# An antibody Fv against TusB

The target is the sulfurtransferase complex subunit TusB from Simiduia.

Target sequence: MTTLHIVSKSLANADVQIALVTAQKKDAIVLIGDAVYALFDKSTIETKAKIFALSPDLNARGLDISTDTIQTIVELVDYAGFVKLTESHHPIVSWY

Starting Fv, numbered sequentially along each chain: VH: QVQLQESGPGLVKPSETLSLTCTVSGYSISNVFDWNWIRQPFGKGLEWMGYIDDDDETVFNPSLKNRVTISRDTSKNQFSLKLSSVTAADTAVYYCARDQSGQQLDYWGQGTTVTVSS VL: DIQMTQSPSSLSASVGDRVTITCRASQDIDDYLNWYQQKPGKAPKLLIYYASLLKSGVPSRFSGSGSGTDYTFTISSLQPEDIATYFCQQTYDDTYTFGGGTKLEIK

This is the structural model for those sequences.
Amino acid sequence: MTTLHIVSKSLANADVQIALVTAQKKDAIVLIGDAVYALFDKSTIETKAKIFALSPDLNARGLDISTDTIQTIVELVDYAGFVKLTESHHPIVSWY
Amino acid sequence: QVQLQESGPGLVKPSETLSLTCTVSGYSISNVFDWNWIRQPFGKGLEWMGYIDDDDETVFNPSLKNRVTISRDTSKNQFSLKLSSVTAADTAVYYCARDQSGQQLDYWGQGTTVTVSS
Amino acid sequence: DIQMTQSPSSLSASVGDRVTITCRASQDIDDYLNWYQQKPGKAPKLLIYYASLLKSGVPSRFSGSGSGTDYTFTISSLQPEDIATYFCQQTYDDTYTFGGGTKLEIK
């Protein structure tokens, strides 16, 4: 059983931090909306889950991680990749 | 940037123990990832050997299970492989690699050749 | 153990050709399948994960598809720099079995 966590609020939020700490291997966390700003504060990201960020939401905010070391732990996905994540994980939990 | 570098003797005699160390820079091995050893005989495929995780739990390839030990030294940011009772069949290039979330080997060392010969 | 059967073992193609490589798993691996490129004398490089997701920075001519037990890796238009051996890998369980590899050459 592998959970997808869809996060659109701050990773500093206590509920989101609990999700990060309790996540298992093969779980996924996808940052959308304003949550993509967390990529620029690496101290809030430590988890066993694979971390993704929705690239359209980075683009909409003028954010670019191509030269940032956060790339070593976060993978960008487009809308098609996001759909793939929702198809390959169950249950899906949203943090908004 | 994350870099991994294998080190150890390039020549090992049959029946002895092969011992390799992977030095990691740009990332702490205490973080929540798995640290893997993979080998490749010349001209052949890749064989996953095992990993050690951030809780010091290990998982080994069943075909090697009685001969493989993996350990880490967090003070040196290193993890190590020991393979006992080697034969010529253990001659290969040995790679260390980081596994993110049990799903992908995303950073690899350059590899080190180990030859088992009298 | 999950066995990975990769085919073909070698392949020759011309620049511009569409290249297809397949992997079959001995059981359903739920899209937990990676594709690696290994150039001569180098470590493998991850290209595709979750069967079909492209790693950042990997050219779009590379793609993956499939599900269940049958997976396909495709290069849409072969380039000279794509000379390499390609490996699939399952990550469904903790044994991380690789396919036998496909050596790709330009004719």

All structures and binding effects here are computed from modelled interfaces, not measured.

## Both chains around the target's lysines

The first candidate combines heavy-chain V32A and R98K with light-chain Y49V, and is predicted to bind more weakly than the starting design, which remains the running best. Alanine only grazes target T47 and K48, where valine rested, and lysine loses arginine's hydrogen bond to the target T72 backbone. Light-chain V49 no longer reaches target F52 and E75. Any of these losses could contribute.

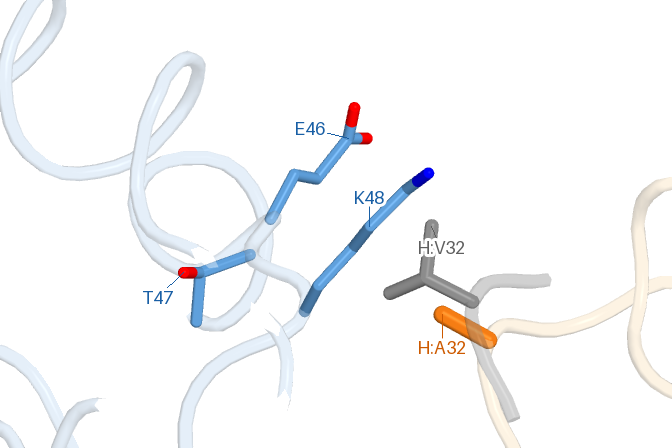
Heavy-chain V32A beside target E46, T47 and K48, with the old side chain gray, the new one orange and target residues blue. Each close-up shows one of several predicted models, with close polar atoms joined by dashes; the text goes by what most predictions agree on, which may be fewer bonds.

Carrying heavy-chain Y51V, D54Y and S101D, the binder forms a far weaker predicted interaction than the running best. No reliable bound arrangement emerges, so the new contacts are unknown. Of the replaced residues, S101 was the most engaged, hydrogen bonding to the backbone of target K26, K48, A49 and K50.

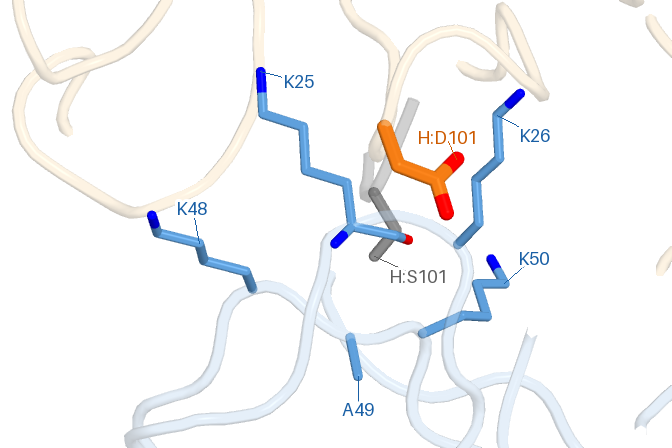
Heavy-chain S101D with target K25, K26 and K48 to K50.

With light-chain Y32W, predicted binding improves, and this candidate becomes the running best. Tyrosine in CDR-L1 hydrogen bonded to target T2 and lay against K26. Tryptophan gives up that bond and rests against both residues, suggesting that a broad ring suits this surface, which includes the lysine's hydrocarbon stem.

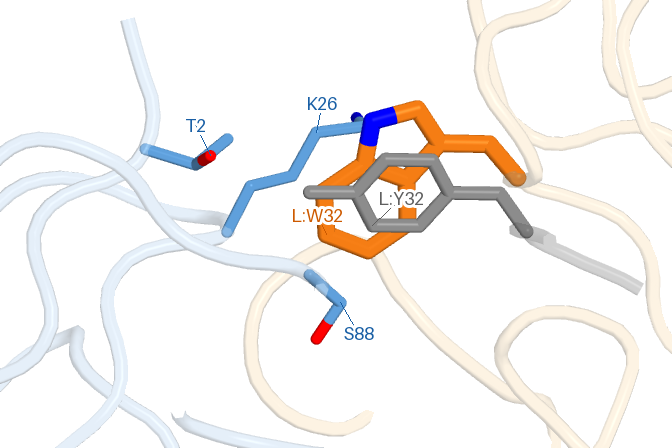
Light-chain Y32W with target T2, K26 and S88.

The candidate with heavy-chain Y27E and R98G and light-chain L53Y is predicted to bind far more weakly than the running best, and cannot be placed with confidence. The swaps remove a ring lying against target I73, the arginine bonded to target T72, and a leucine touching target K84. Their separate costs are unknown.

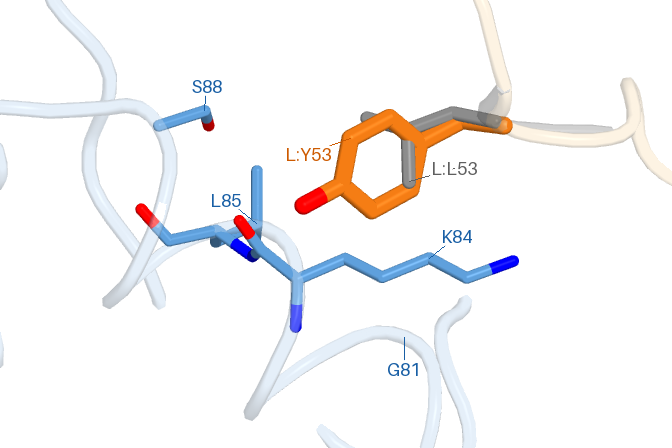
Light-chain L53Y, overlaid on the earlier design's pose, with target G81, K84, L85 and S88.

## The target's K26 loop and the stretch around K50

Carrying heavy-chain S101D and G102A with light-chain S56F, the binder forms a weaker modelled interaction than the running best. Aspartate bonds to the target K26 backbone but loses serine's bonds to K48 through K50, while A102 merely touches K26 where glycine donated or accepted a backbone bond. Light-chain F56 trades a side-chain bond to target E75 for contact with L76. The CDR-H3 tip may have little room for larger residues.

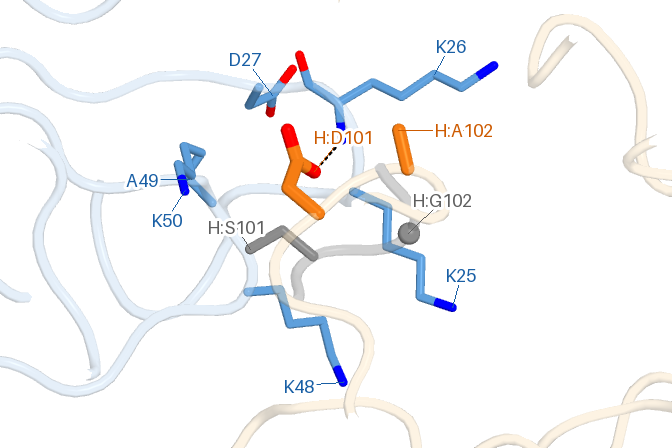
Heavy-chain S101D and G102A with target K25 to D27 and K48 to K50.

With heavy-chain V32R, predicted binding holds steady, and the swap is not kept. Valine leaned on target K48, whereas arginine extends to I51 and hydrogen bonds to the backbone of T47 and A49. These contacts bring no evident gain, perhaps because fixing a long, charged side chain has its own cost.

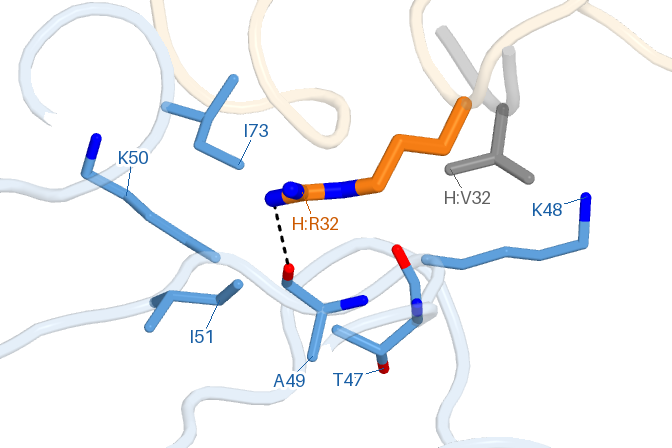
Heavy-chain V32R with target T47 to I51 and I73.

The heavy-chain S101G candidate and the running best are predicted to bind about equally, so serine stays. Glycine loses serine's hydrogen bonds and only brushes target K25 and K50, while heavy-chain D54 and D55 gain salt bridges to target K48. Small size may matter more at position 101 than the bonds themselves.

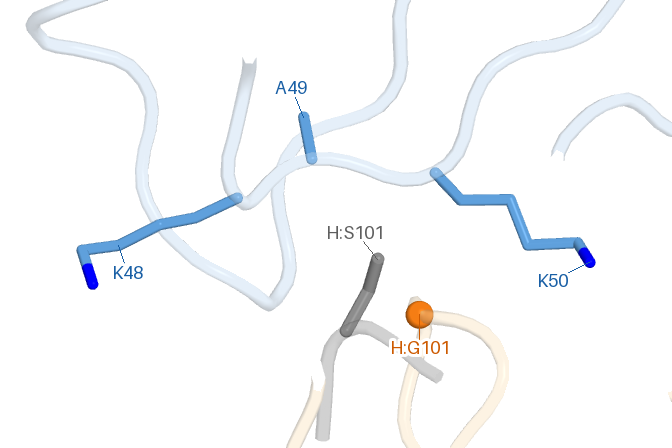
Heavy-chain S101G with target K48, A49 and K50.

## The light-chain loops and their heavy-chain neighbours

Carrying light-chain Y92T, the binder forms a predicted interaction that about matches that of the running best, which is unchanged. Both residues only skim target K26, so this CDR-L3 ring appears to contribute little.

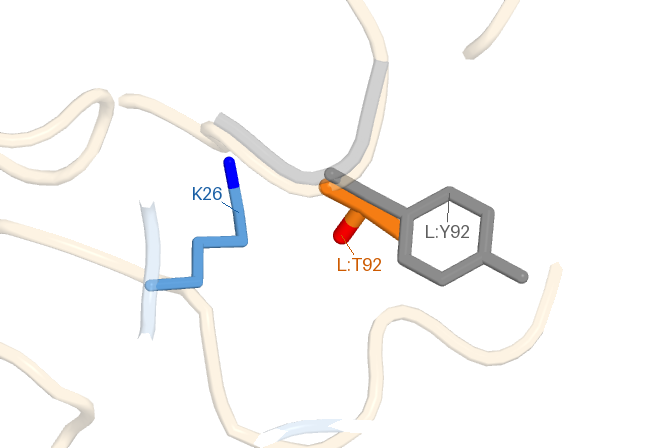
Light-chain Y92T beside target K26.

With heavy-chain D34N and light-chain L54V and S56N, modelled binding holds steady, and none is carried forward. The salt bridge from heavy-chain D34 to target K25 becomes a neutral hydrogen bond. Light-chain N56 keeps serine's bonds to target E75 and adds one to the L76 backbone, while position 54 stays peripheral. A loss and a gain may cancel, or both may be small.

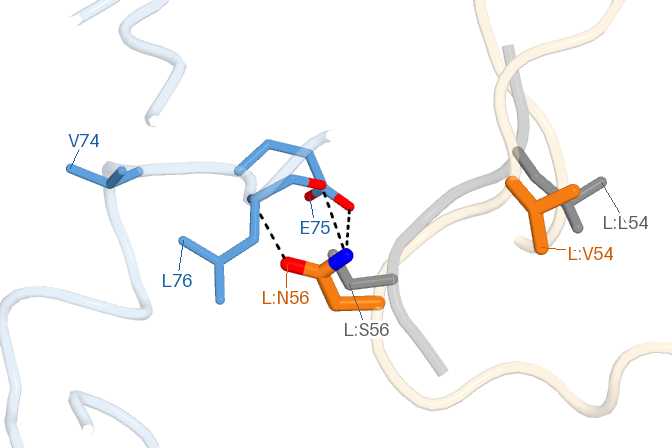
Light-chain S56N and L54V with target V74, E75 and L76.

The candidate with heavy-chain V32R and Q100D and light-chain T91S is predicted to bind more tightly, and becomes the running best. D100 forms a salt bridge with target K50, replacing glutamine's hydrogen bonds to K50 and I73. R32 bonds to the backbone of target A49 and I73, and light-chain S91 keeps the backbone bond to target K26. Because V32R alone changed little, the new charge pair is a plausible contributor, but it is not tested in isolation.

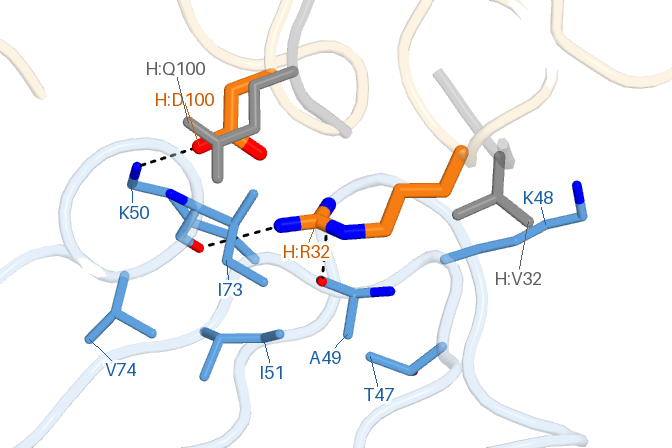
Heavy-chain V32R and Q100D with target T47 to I51, I73 and V74.

Carrying heavy-chain S101I with light-chain S56Q and S91R, the binder forms a far weaker predicted interaction than the running best. Isoleucine presses against target K25 and K48 without serine's hydrogen bonds, and neighbouring G102 loses its bond to target K26. Light-chain Q56 exchanges the bond to target E75 for contact with L76, while R91 retains its backbone bond. Crowding at heavy-chain 101 again fits, although the other swaps may share the cost.

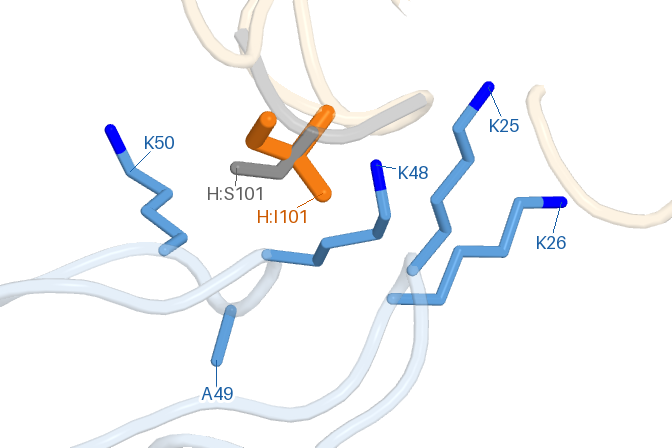
Heavy-chain S101I with target K25, K26 and K48 to K50.

## The target's K84 helix and the strands bearing K50 and E75

With heavy-chain D100N and Q103V and light-chain L53M, predicted binding holds steady, and the running best stands. N100 loses the salt bridge to target K50, and V103 loses glutamine's bonds to the target K26 and D27 backbone. Light-chain M53 spreads across target G81, K84 and L85, where leucine reached only K84. Either this offsets the polar losses, or those contacts are worth little.

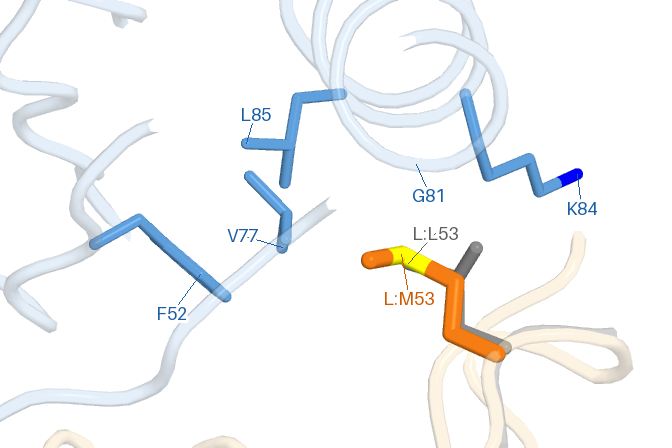
Light-chain L53M with target F52, V77, G81, K84 and L85.

The candidate with light-chain Y49F, Y50H and L53M is predicted to bind more tightly, and replaces the running best. Framework F49 keeps tyrosine's contacts with target F52 and E75 and also meets K50. M53 again covers target G81, K84 and L85. H50 sits loosely near target S88 and H89, giving up tyrosine's bond to H89 and contact with L85. Better nonpolar packing is a reasonable explanation, though no single swap can be credited.

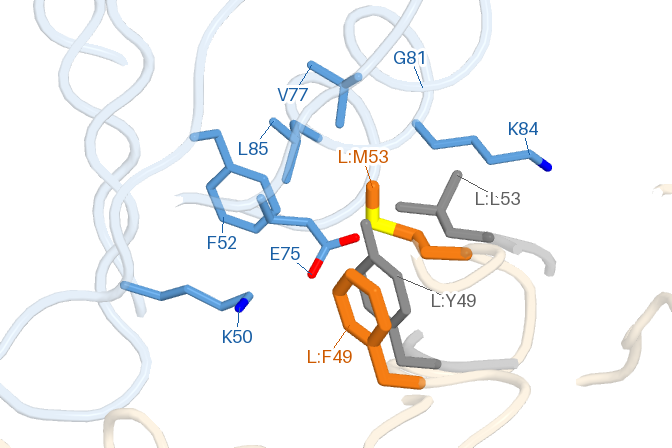
Light-chain L53M and Y49F with target K50, F52, E75, V77, G81, K84 and L85.

Carrying heavy-chain Y51E with light-chain S52H and K55Q, the binder forms a weaker predicted interaction than the running best, so the swaps are dropped. E51 loses tyrosine's hydrogen bond to target K25 without forming a charge pair. Light-chain Q55 removes a like charge near target K50 but also the salt bridge to E75. These losses seem to outweigh the backbone bond and packing that light-chain H52 gains at target K84.

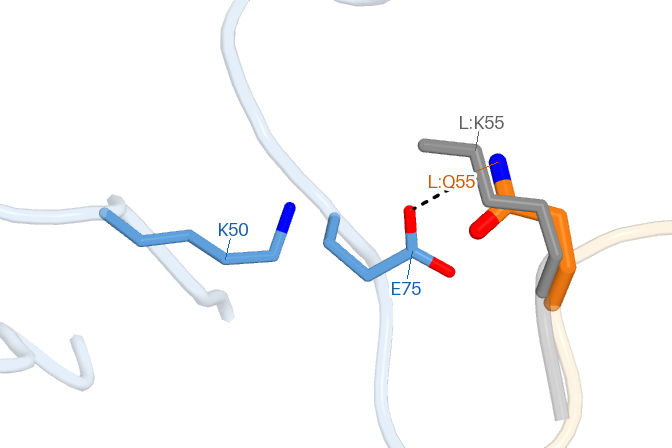
Light-chain K55Q with target K50 and E75.

With heavy-chain Q104H, predicted binding holds steady, and glutamine is retained. Histidine lies against target K50 and hydrogen bonds to it, where glutamine made only glancing contact with K50 and E75. The contacts do not explain the lack of gain.

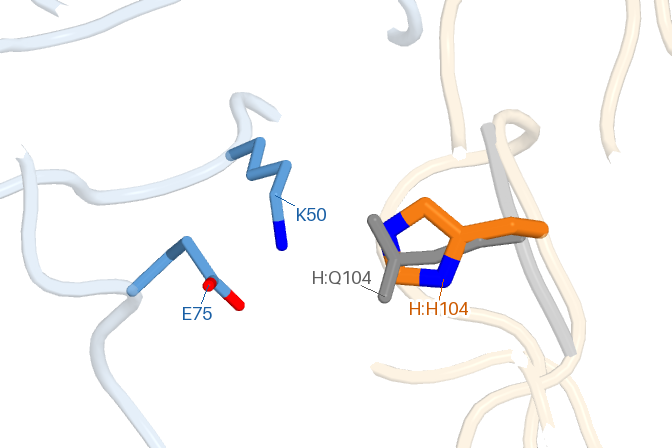
Heavy-chain Q104H with target K50 and E75.

## What the target asks of a binder

The overall best carries heavy-chain V32R and Q100D with light-chain Y32W, Y49F, Y50H, L53M and T91S. It is predicted to bind far more strongly than the starting design, with a confidently modelled interface.

Final sequence: VH: QVQLQESGPGLVKPSETLSLTCTVSGYSISNRFDWNWIRQPFGKGLEWMGYIDDDDETVFNPSLKNRVTISRDTSKNQFSLKLSSVTAADTAVYYCARDDSGQQLDYWGQGTTVTVSS VL: DIQMTQSPSSLSASVGDRVTITCRASQDIDDWLNWYQQKPGKAPKLLIFHASMLKSGVPSRFSGSGSGTDYTFTISSLQPEDIATYFCQQSYDDTYTFGGGTKLEIK

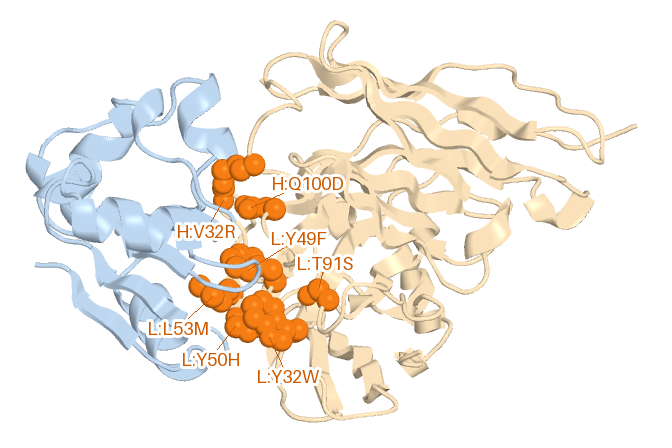
The final complex, with the target pale blue, the binder pale orange and side chains that differ from the start as orange spheres.

The predictions favor broad side chains on the light chain: tryptophan at 32 against target K26, an aromatic ring at 49 over F52 and E75, and probably methionine at 53 along the K84 helix. Only the tryptophan shows a benefit on its own.

At the CDR-H3 tip, they favor serine or glycine at 101, with G102 bonding to target K26. Heavy-chain D34, D55 and D100 pair with target K25, K48 and K50, although candidates with asparagine at 34 or 100 hold level. Heavy-chain R32 supplies hydrogen bonds to exposed target backbone, but is neutral alone.

The predictions argue against larger residues at heavy-chain 101. They also caution against losing heavy-chain Y27 or R98 at target I73 and T72, heavy-chain Y51 at K25, the light-chain ring at 49, or light-chain K55 at E75, though all of that evidence comes from combined swaps.